How do you grip a surface where greasy and charged side chains sit side by side? That is the problem posed by this site on acylphosphatase from an unclassified Parcubacteria group organism. Covering its hydrophobic patches also means pulling water away from nearby charges, which then need new partners.

Here is the target: MAYEIRITVYGRVQGVFYRSWIKERADALGLTGYVRNDPDGSVTILAQGPEDAIEKFLRAAERGSRFSRVERIVHETIPIEKSTYADFRTL

And here is our starting binder, a nanobody: QVQLQESGGGLVQAGGSLRLSCAASGSISGFIAAGWYRQAPGKQRELVAAILRSGTTGYANSVKGRFTISRDNAANTVYLQMNSLKPEDTAVYYCNVEKISRRRVFIDYWGQGTQVTVSS

Computed backbone of the complex, before any changes:
């Protein structure tokens, strides 16, 4: 069973290496999807993969890079039949 | 298990250059990230420069344009070239590598540190 998580990250998270940090972790966990900066200064992440990988990924996103400061995170997880992304991209 | 050994620190006059090296006991080609941190007396340790497995680099604003991180996977070594050094760069510099374990836990390894002192 695969899952999809959508995460919105608030704080000092743009211009601080955060998207690259997230992509490296998603790749290390075998997740597909994307990370992007939003116009309001937040970061949106969509990730797909096994439940245990998604849980570990969420913990990493909450911690953030040492250049960033994660102040608040909002997330939702849903079951999916299969991955709809071939890789994990920064947008 | 990874052991890290920093070298290349020392005393240098302002405007000078130093190159720090961090030799790893294991392969660094599979690590997620490597970086250099520094800690001045009475201050929190701060990330100075990082290089990801992809080769993407990032720098603290205070060192951009002066410091360059690089790696040599064949030599299992991470470098920090520090140019145009200033007295505020004085600190103990620590090498760090991050790996993911078999149990999908992110693990950091740290060196013992090397002192950099920049005199005015």
């Amino acid at each position: 069973m695969a899952y999809e998580i959508r995460i919105t990250v608030y704080g000092r998270v743009q211009g601080v290496f955060y998207r690259s940090w997230i992509k490296e972790r998603a790749d290390a966990l075998g997740l597909t999807g994307y990370v992007r900066n939003d116009p309001d200064g937040s970061v949106t992440i969509l990730a797909q993969g096994p439940e245990d990988a998604i849980e570990k990924f969420l913990r990493a996103a909450e911690r953030g890079s040492r250049f960033s400061r994660v102040e608040r995170i909002v997330h939702e997880t849903i079951p999916i039949e299969k991955s709809t992304y071939a890789d994990f991209r920064t947008l | 298990q990874v052991q890290l050994q920093e070298s290349g620190g020392g005393l240098v006059q302002a405007g000078g250059s130093l190159r720090l090296s961090c030799a790893a006991s294991g392969s660094i080609s599979g690590f997620i990230a490597a970086g250099w941190y520094r800690q001045a007396p009475g201050k929190q340790r701060e990330l100075v420069a990082a290089i990801l497995r992809s080769g993407t680099t990032g720098y603290a604003n205070s060192v951009k344009g002066r410091f360059t991180i690089s790696r040599d996977n064949a030599a299992n070594t991470v470098y920090l070239q520090m140019n145009s050094l200033k007295p505020e760069d004085t600190a103990v510099y620590y090498c760090n590598v991050e790996k993911i374990s078999r149990r999908r836990v992110f693990i950091d390894y740290w060196g013992q540190g090397t002192q950099v002192t920049v005199s005015s």

We number each chain sequentially, without an antibody scheme. Every structure, and every verdict on whether binding rises, falls or holds, is computed rather than measured. Each round mutates the best binder so far, which we call the baseline.

## Round 1

Predicted binding strength for the p.Thr57Ser, p.Arg103Lys and p.Phe106Met variant is far below the baseline's. The binder's Phe106 starts out against target Arg25 and Leu29, while the other two positions only graze the site. Losing the ring may matter, but we have no reliable pose to check.

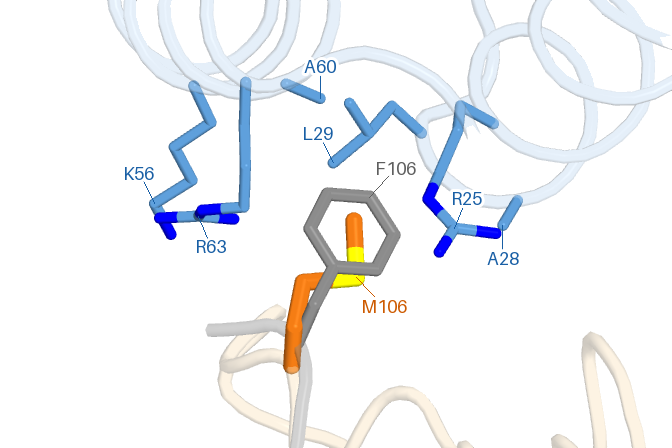
Here is p.Phe106Met, old side chain gray and new orange, with target residues including Arg25 and Leu29 in blue. Dashes in these pictures mark polar contacts in a single prediction; some don't hold up in repeat predictions, and the text doesn't count them.

## Round 2

For p.Tyr59Phe with p.Arg103Pro, computed affinity is lower. The two positions still brush target Phe67 and Lys56 respectively, and binder Arg104 even gains contact with target Ala53. The contacts don't explain this loss.

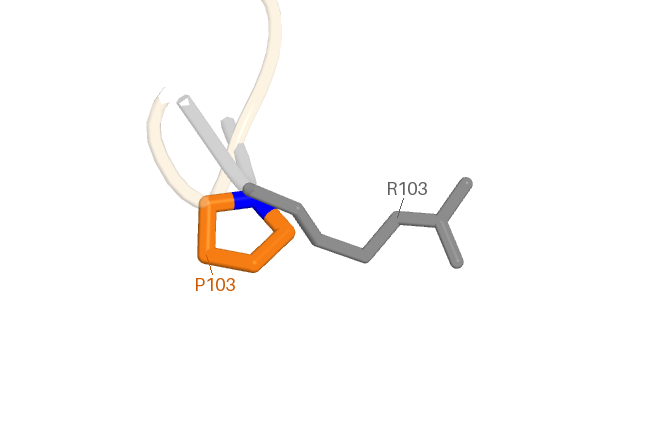
This is p.Arg103Pro, with no target residue close enough to draw.

## Round 3

Once p.Gly58Leu and p.Ile100Leu go in, the nanobody is predicted to bind far more loosely. Its Gly58 skims target Phe17 and Phe67, and its Ile100 rests on target Ala28 and Leu29. The variant cannot be placed confidently, and either change of shape could be responsible.

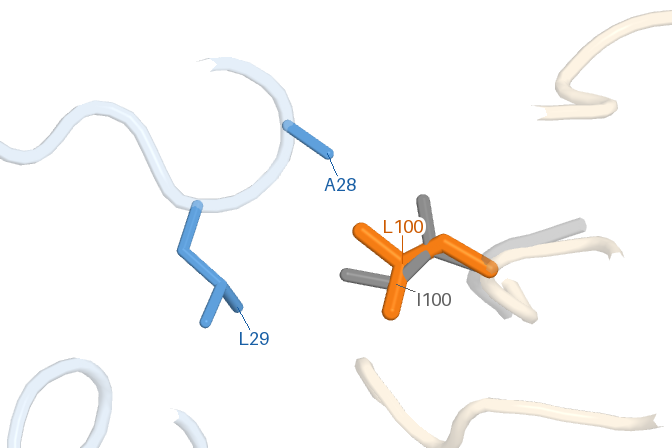
We see p.Ile100Leu beside target Ala28 and Leu29.

## Round 4

With p.Ala33Met and p.Arg104Leu present, the binder's hold is expected to tighten. In CDR1, Met33 just reaches target Trp21, where alanine had no steady contact. In CDR3, Leu104 gives up arginine's salt bridge to target Asp52, keeps target Leu29 and Lys56, and adds Ala53. Extra nonpolar contact may outweigh the lost bridge. Both mutations enter the baseline.

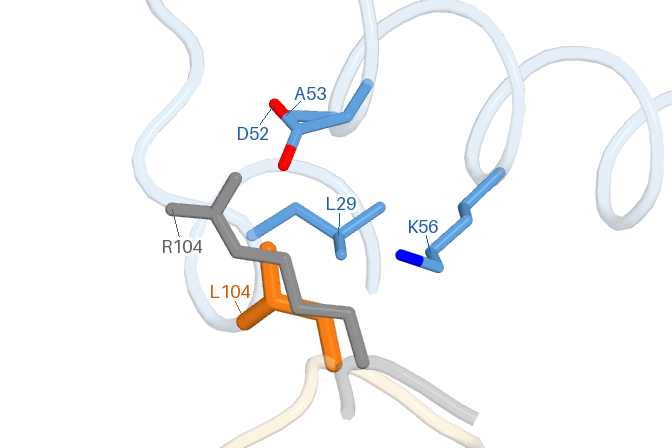
Here p.Arg104Leu faces target Leu29, Asp52, Ala53 and Lys56.

## Round 5

Modelled binding for p.Leu52His, p.Arg53His and p.Phe106Trp seems far weaker. In the baseline's CDR2, Leu52 lies on the target patch around Phe17, and Arg53 pairs with target Glu24. Histidine is probably a poor substitute in either job, but the ring at 106 grows too, and no dependable pose emerges.

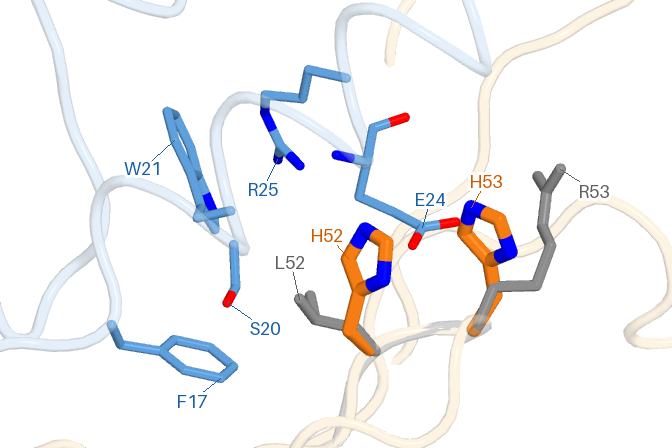
Laid onto the earlier pose, p.Leu52His and p.Arg53His appear near target Phe17, Trp21 and Glu24.

## Round 6

For p.Gly58Tyr with p.Phe106Tyr, predicted affinity is far lower. We add a whole ring near target Phe17 and Phe67, and a hydroxyl near target Arg25 and Leu29. Crowding is plausible, although the variant's placement is too uncertain to tell.

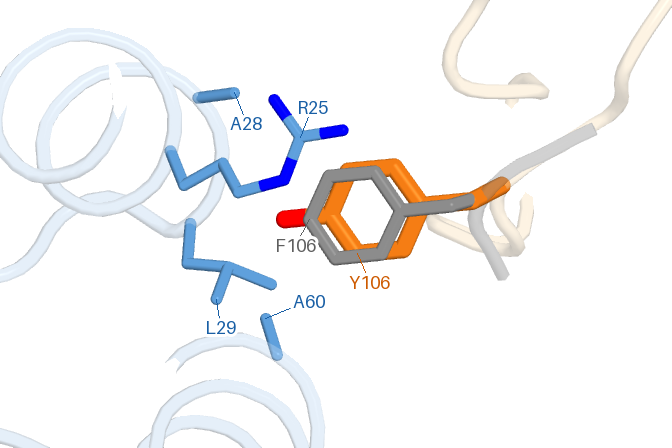
Overlaid on the earlier pose, p.Phe106Tyr sits by target Arg25 and Leu29.

## Round 7

Once we make p.Arg53Lys and p.Thr56Ile, the nanobody is predicted to bind more tightly. Lys53 loses the salt bridge to target Glu24, but binder Ser54 gains a hydrogen bond to that glutamate. Ile56 covers target Phe17 and Ser20 as threonine did, and being greasier may suit the ring better. The backbone of binder Leu104 also gains a hydrogen bond to target Lys56. We carry both mutations forward.

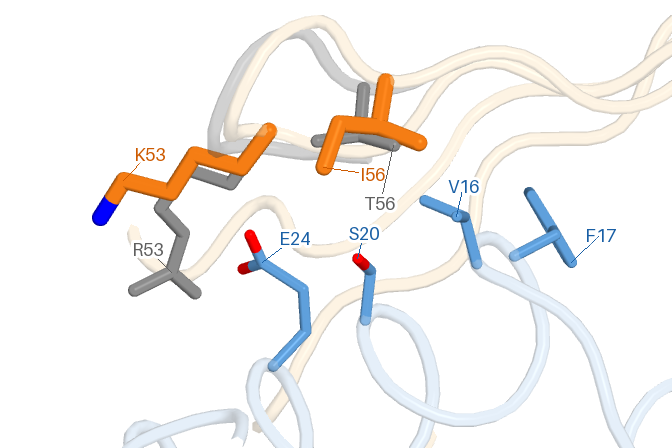
Here are p.Thr56Ile and p.Arg53Lys with target Phe17, Ser20 and Glu24.

## Round 8

With p.Glu98Asp and p.Leu104Tyr present, the hold is expected to loosen. Asp98 keeps the salt bridge to target Arg25, while Tyr104 spreads over target Leu29, Asp52 and Ala53. However, binder positions 103 and 104 lose their backbone hydrogen bonds to target Lys56, and binder Ile100 leaves target Leu29, suggesting that CDR3 sits less well.

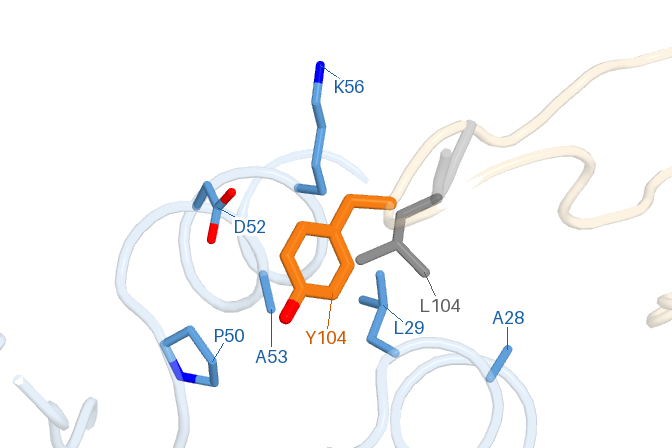
This view shows p.Leu104Tyr among target Leu29, Asp52, Ala53 and Lys56.

## Round 9

Computed binding for p.Gly58Ser, p.Tyr59Lys and p.Glu98Lys seems far weaker. The pose changes, and none of the three keeps a steady contact. Binder Glu98 had paired with target Arg25, so repulsion from the reversed charge is a reasonable suspect.

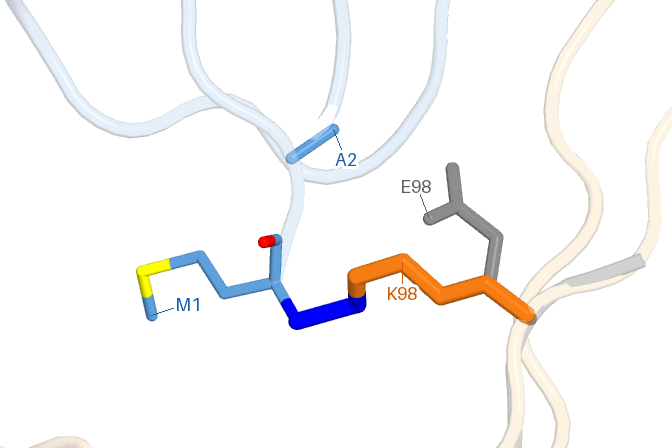
With the old binder laid onto the new pose, p.Glu98Lys appears near target Met1 and Ala2.

## Round 10

For p.Leu104Lys with p.Phe106Met, modelled affinity is far lower. Lys104 finds a hydrogen bond to the backbone of target Ala28, but both positions let go of target Leu29, and Met106 only grazes target Arg25. Uncovering that leucine may be costly.

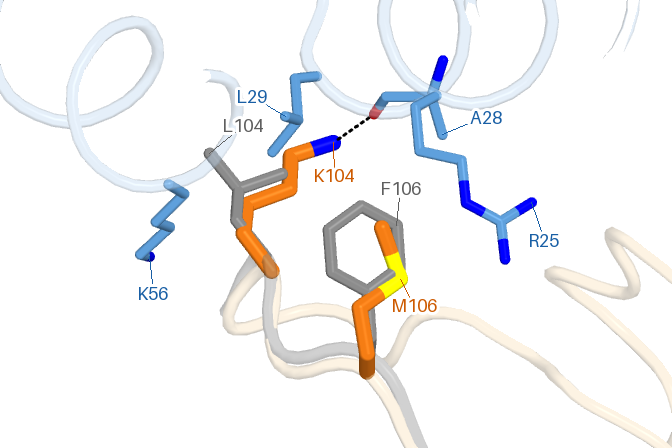
We see p.Leu104Lys and p.Phe106Met with target Arg25, Ala28, Leu29 and Lys56.

## Round 11

Once p.Ser54Asp and p.Gly58Arg go in, the nanobody is predicted to bind far more loosely. Its Ser54 had hydrogen-bonded to target Glu24, which aspartate could repel, and arginine adds bulk near target Phe17 and Phe67. No trustworthy pose survives to test either idea.

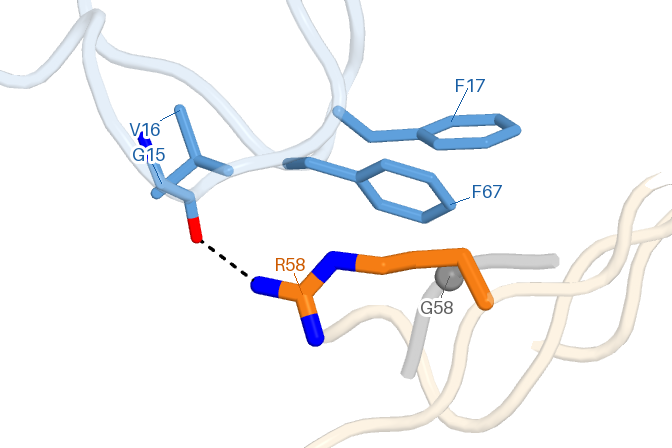
Here is p.Gly58Arg near target Phe17 and Phe67.

## Round 12

With p.Leu52Ile and p.Tyr59Met present, the hold is expected to loosen greatly. Met59 brushes target Phe67 as tyrosine did, but Ile52 loses target Trp21. Binder Ala50 also leaves target Phe17 and Phe67, and binder Ser54 loses its backbone bond to target Glu24. Branching nearer the backbone may displace CDR2.

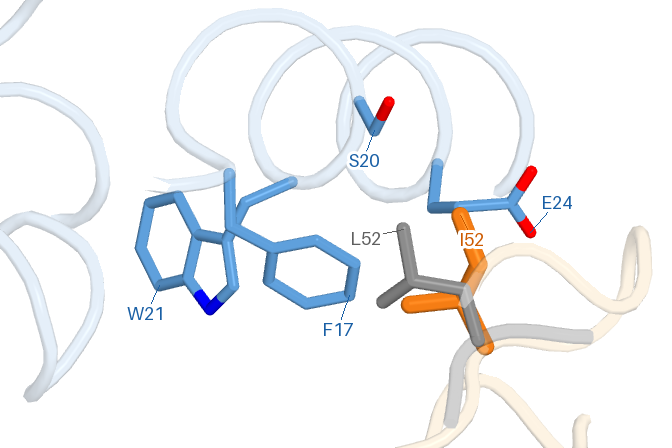
This is p.Leu52Ile with target Phe17, Ser20, Trp21 and Glu24.

## Round 13

Predicted binding for p.Ser54Asn and p.Gly58Gln seems far weaker, with no convincing pose. Neither adds charge, so size may be the trouble, either where serine bonded to target Glu24 or where glycine skimmed the target's aromatic rings.

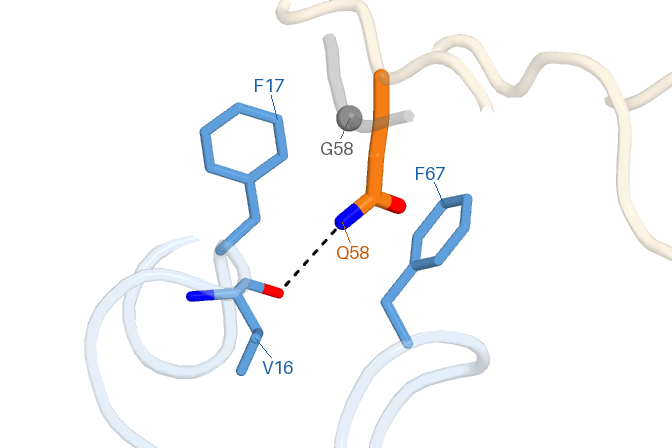
We see p.Gly58Gln beside target Val16, Phe17 and Phe67.

## Round 14

For p.Ile56Val with p.Phe106Trp, computed affinity is lower. The shorter Val56 keeps target Ser20 but loses Phe17. Trp106 retains target Arg25 and Leu29 and adds Ala60, while binder Ile32 slips off target Ala28. The larger ring can apparently fit, yet the pair brings no net benefit.

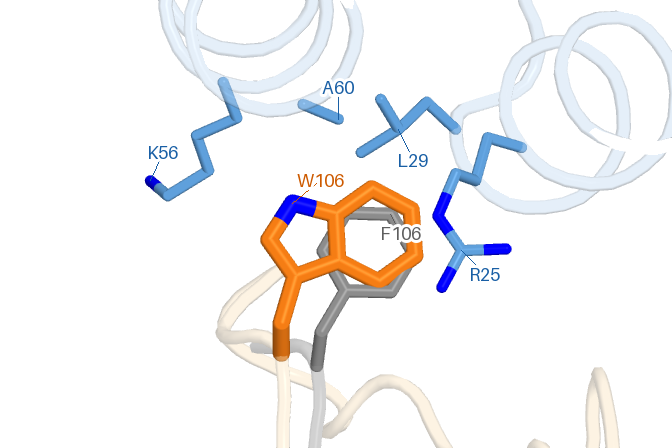
Here p.Phe106Trp sits among target Arg25, Leu29, Lys56 and Ala60.

## Round 15

Once we make p.Ile32Glu and p.Lys53Val, the nanobody is predicted to bind far more loosely. Its Ile32 had rested on target Ala28, with its Lys53 grazing target Glu24. Adding an acid and removing a base near that glutamate may be unfavorable, though the pose is unresolved.

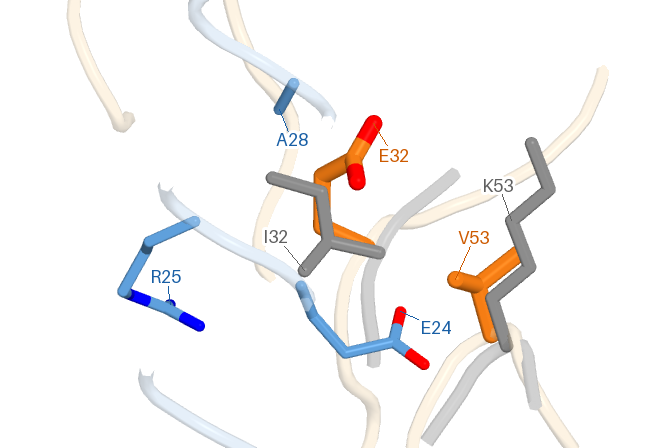
These are p.Ile32Glu and p.Lys53Val with target Glu24, Arg25 and Ala28.

## Round 16

With p.Ala34Thr, p.Lys53Leu and p.Arg103Ser present, the hold is expected to loosen. Position 34 still makes no steady contact, Leu53 gains a backbone hydrogen bond to target Glu24, and Ser103 keeps one to target Lys56. The cost may be indirect: binder Ile32 shifts from target Ala28 to Arg25, and binder Leu104 leaves target Leu29.

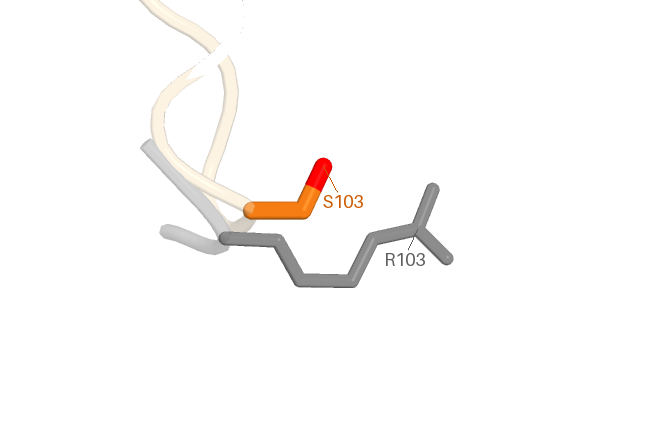
Here is p.Arg103Ser, with no target residue near enough to show.

## Round 17

Modelled binding for p.Leu52His and p.Lys53His seems far weaker. The histidine pair again leaves no reliable pose, this time with binder Phe106 intact. Losing leucine's fit against target Phe17, Ser20, Trp21 and Glu24 is a likely cause, but we cannot separate the two mutations.

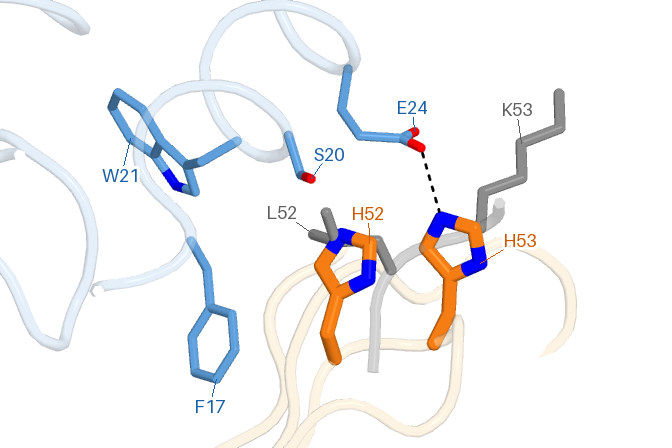
We see p.Leu52His and p.Lys53His with target Phe17, Ser20, Trp21 and Glu24.

## Round 18

For p.Ile56Gly with p.Phe106Lys, predicted affinity is far lower. Glycine removes the side chain covering target Phe17 and Ser20, and lysine puts a positive charge where a ring met target Arg25 and Leu29. Either could explain why no credible pose appears.

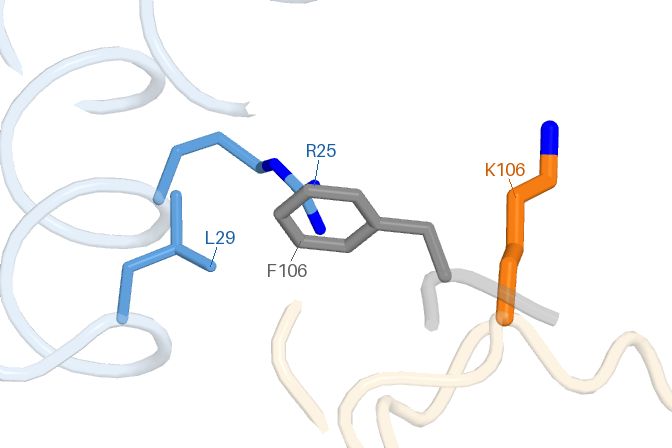
This is p.Phe106Lys beside target Arg25 and Leu29.

## Round 19

Once p.Ile32Val, p.Leu104Asn and p.Val105Asp go in, the nanobody is predicted to bind more tightly. Position 32 moves from target Ala28 to Glu24, which binder Lys53 now leans on too. Asn104 stays against target Leu29 and trades the backbone bond to target Lys56 for a hydrogen bond to Asp52. Asp105 forms a salt bridge with target Lys56, where valine had no steady contact. Pairing these charges plausibly helps, and we keep all three mutations.

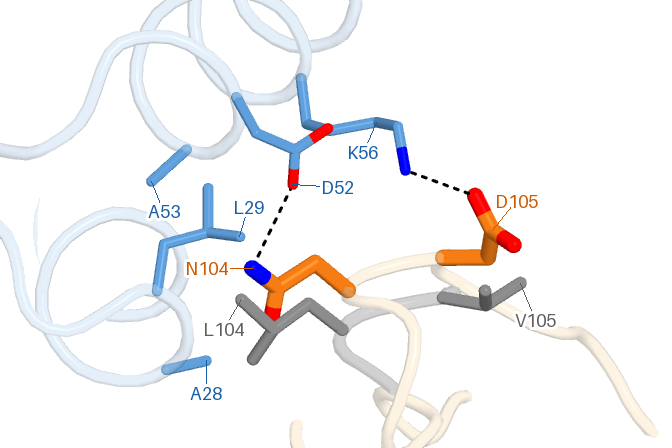
Here are p.Leu104Asn and p.Val105Asp with target Leu29, Asp52 and Lys56.

## What this target wants

That last variant is our best overall, predicted to bind far better than the start. It carries p.Ile32Val, p.Ala33Met, p.Arg53Lys, p.Thr56Ile, p.Arg104Asn and p.Val105Asp.

Here is its sequence: QVQLQESGGGLVQAGGSLRLSCAASGSISGFVMAGWYRQAPGKQRELVAAILKSGITGYANSVKGRFTISRDNAANTVYLQMNSLKPEDTAVYYCNVEKISRRNDFIDYWGQGTQVTVSS

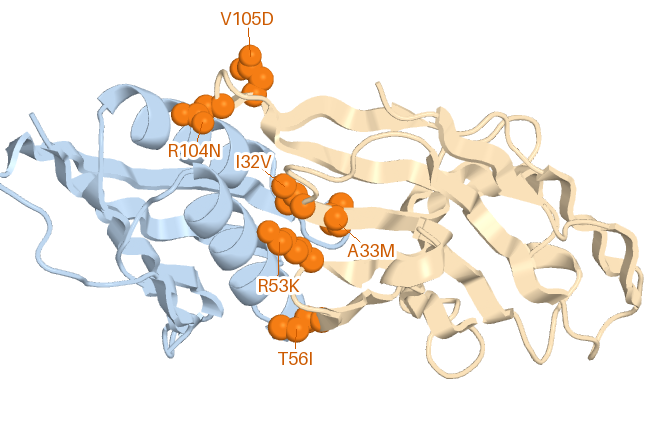
The final complex shows the target in pale blue, the binder in pale orange and side chains changed from the start as orange spheres.

Because mutations always came in groups, our lessons about single positions are inferences. In CDR2, the predictions favor hydrophobic cover for the target's aromatic rings: Leu52 on target Phe17 and Trp21, Ala50 on target Phe17 and Phe67, and Ile56 alongside, with framework Leu47 on target Arg66 and Phe67. They also favor glycine at binder position 58, and a small hydrogen-bond donor, Ser54, facing target Glu24.

In CDR3, they favor nonpolar Ile100 and Phe106 over target Ala28 and Leu29. Around that patch, the target's charges get partners: binder Glu98 for target Arg25, binder Asp105 for target Lys56, and the binder's neutral Asn104 for target Asp52.

What should we avoid? The predictions go against variants that add a side chain at binder position 58, replace Leu52 or Phe106 even conservatively, trim Ile56, or bring like charges near target Glu24 or Arg25.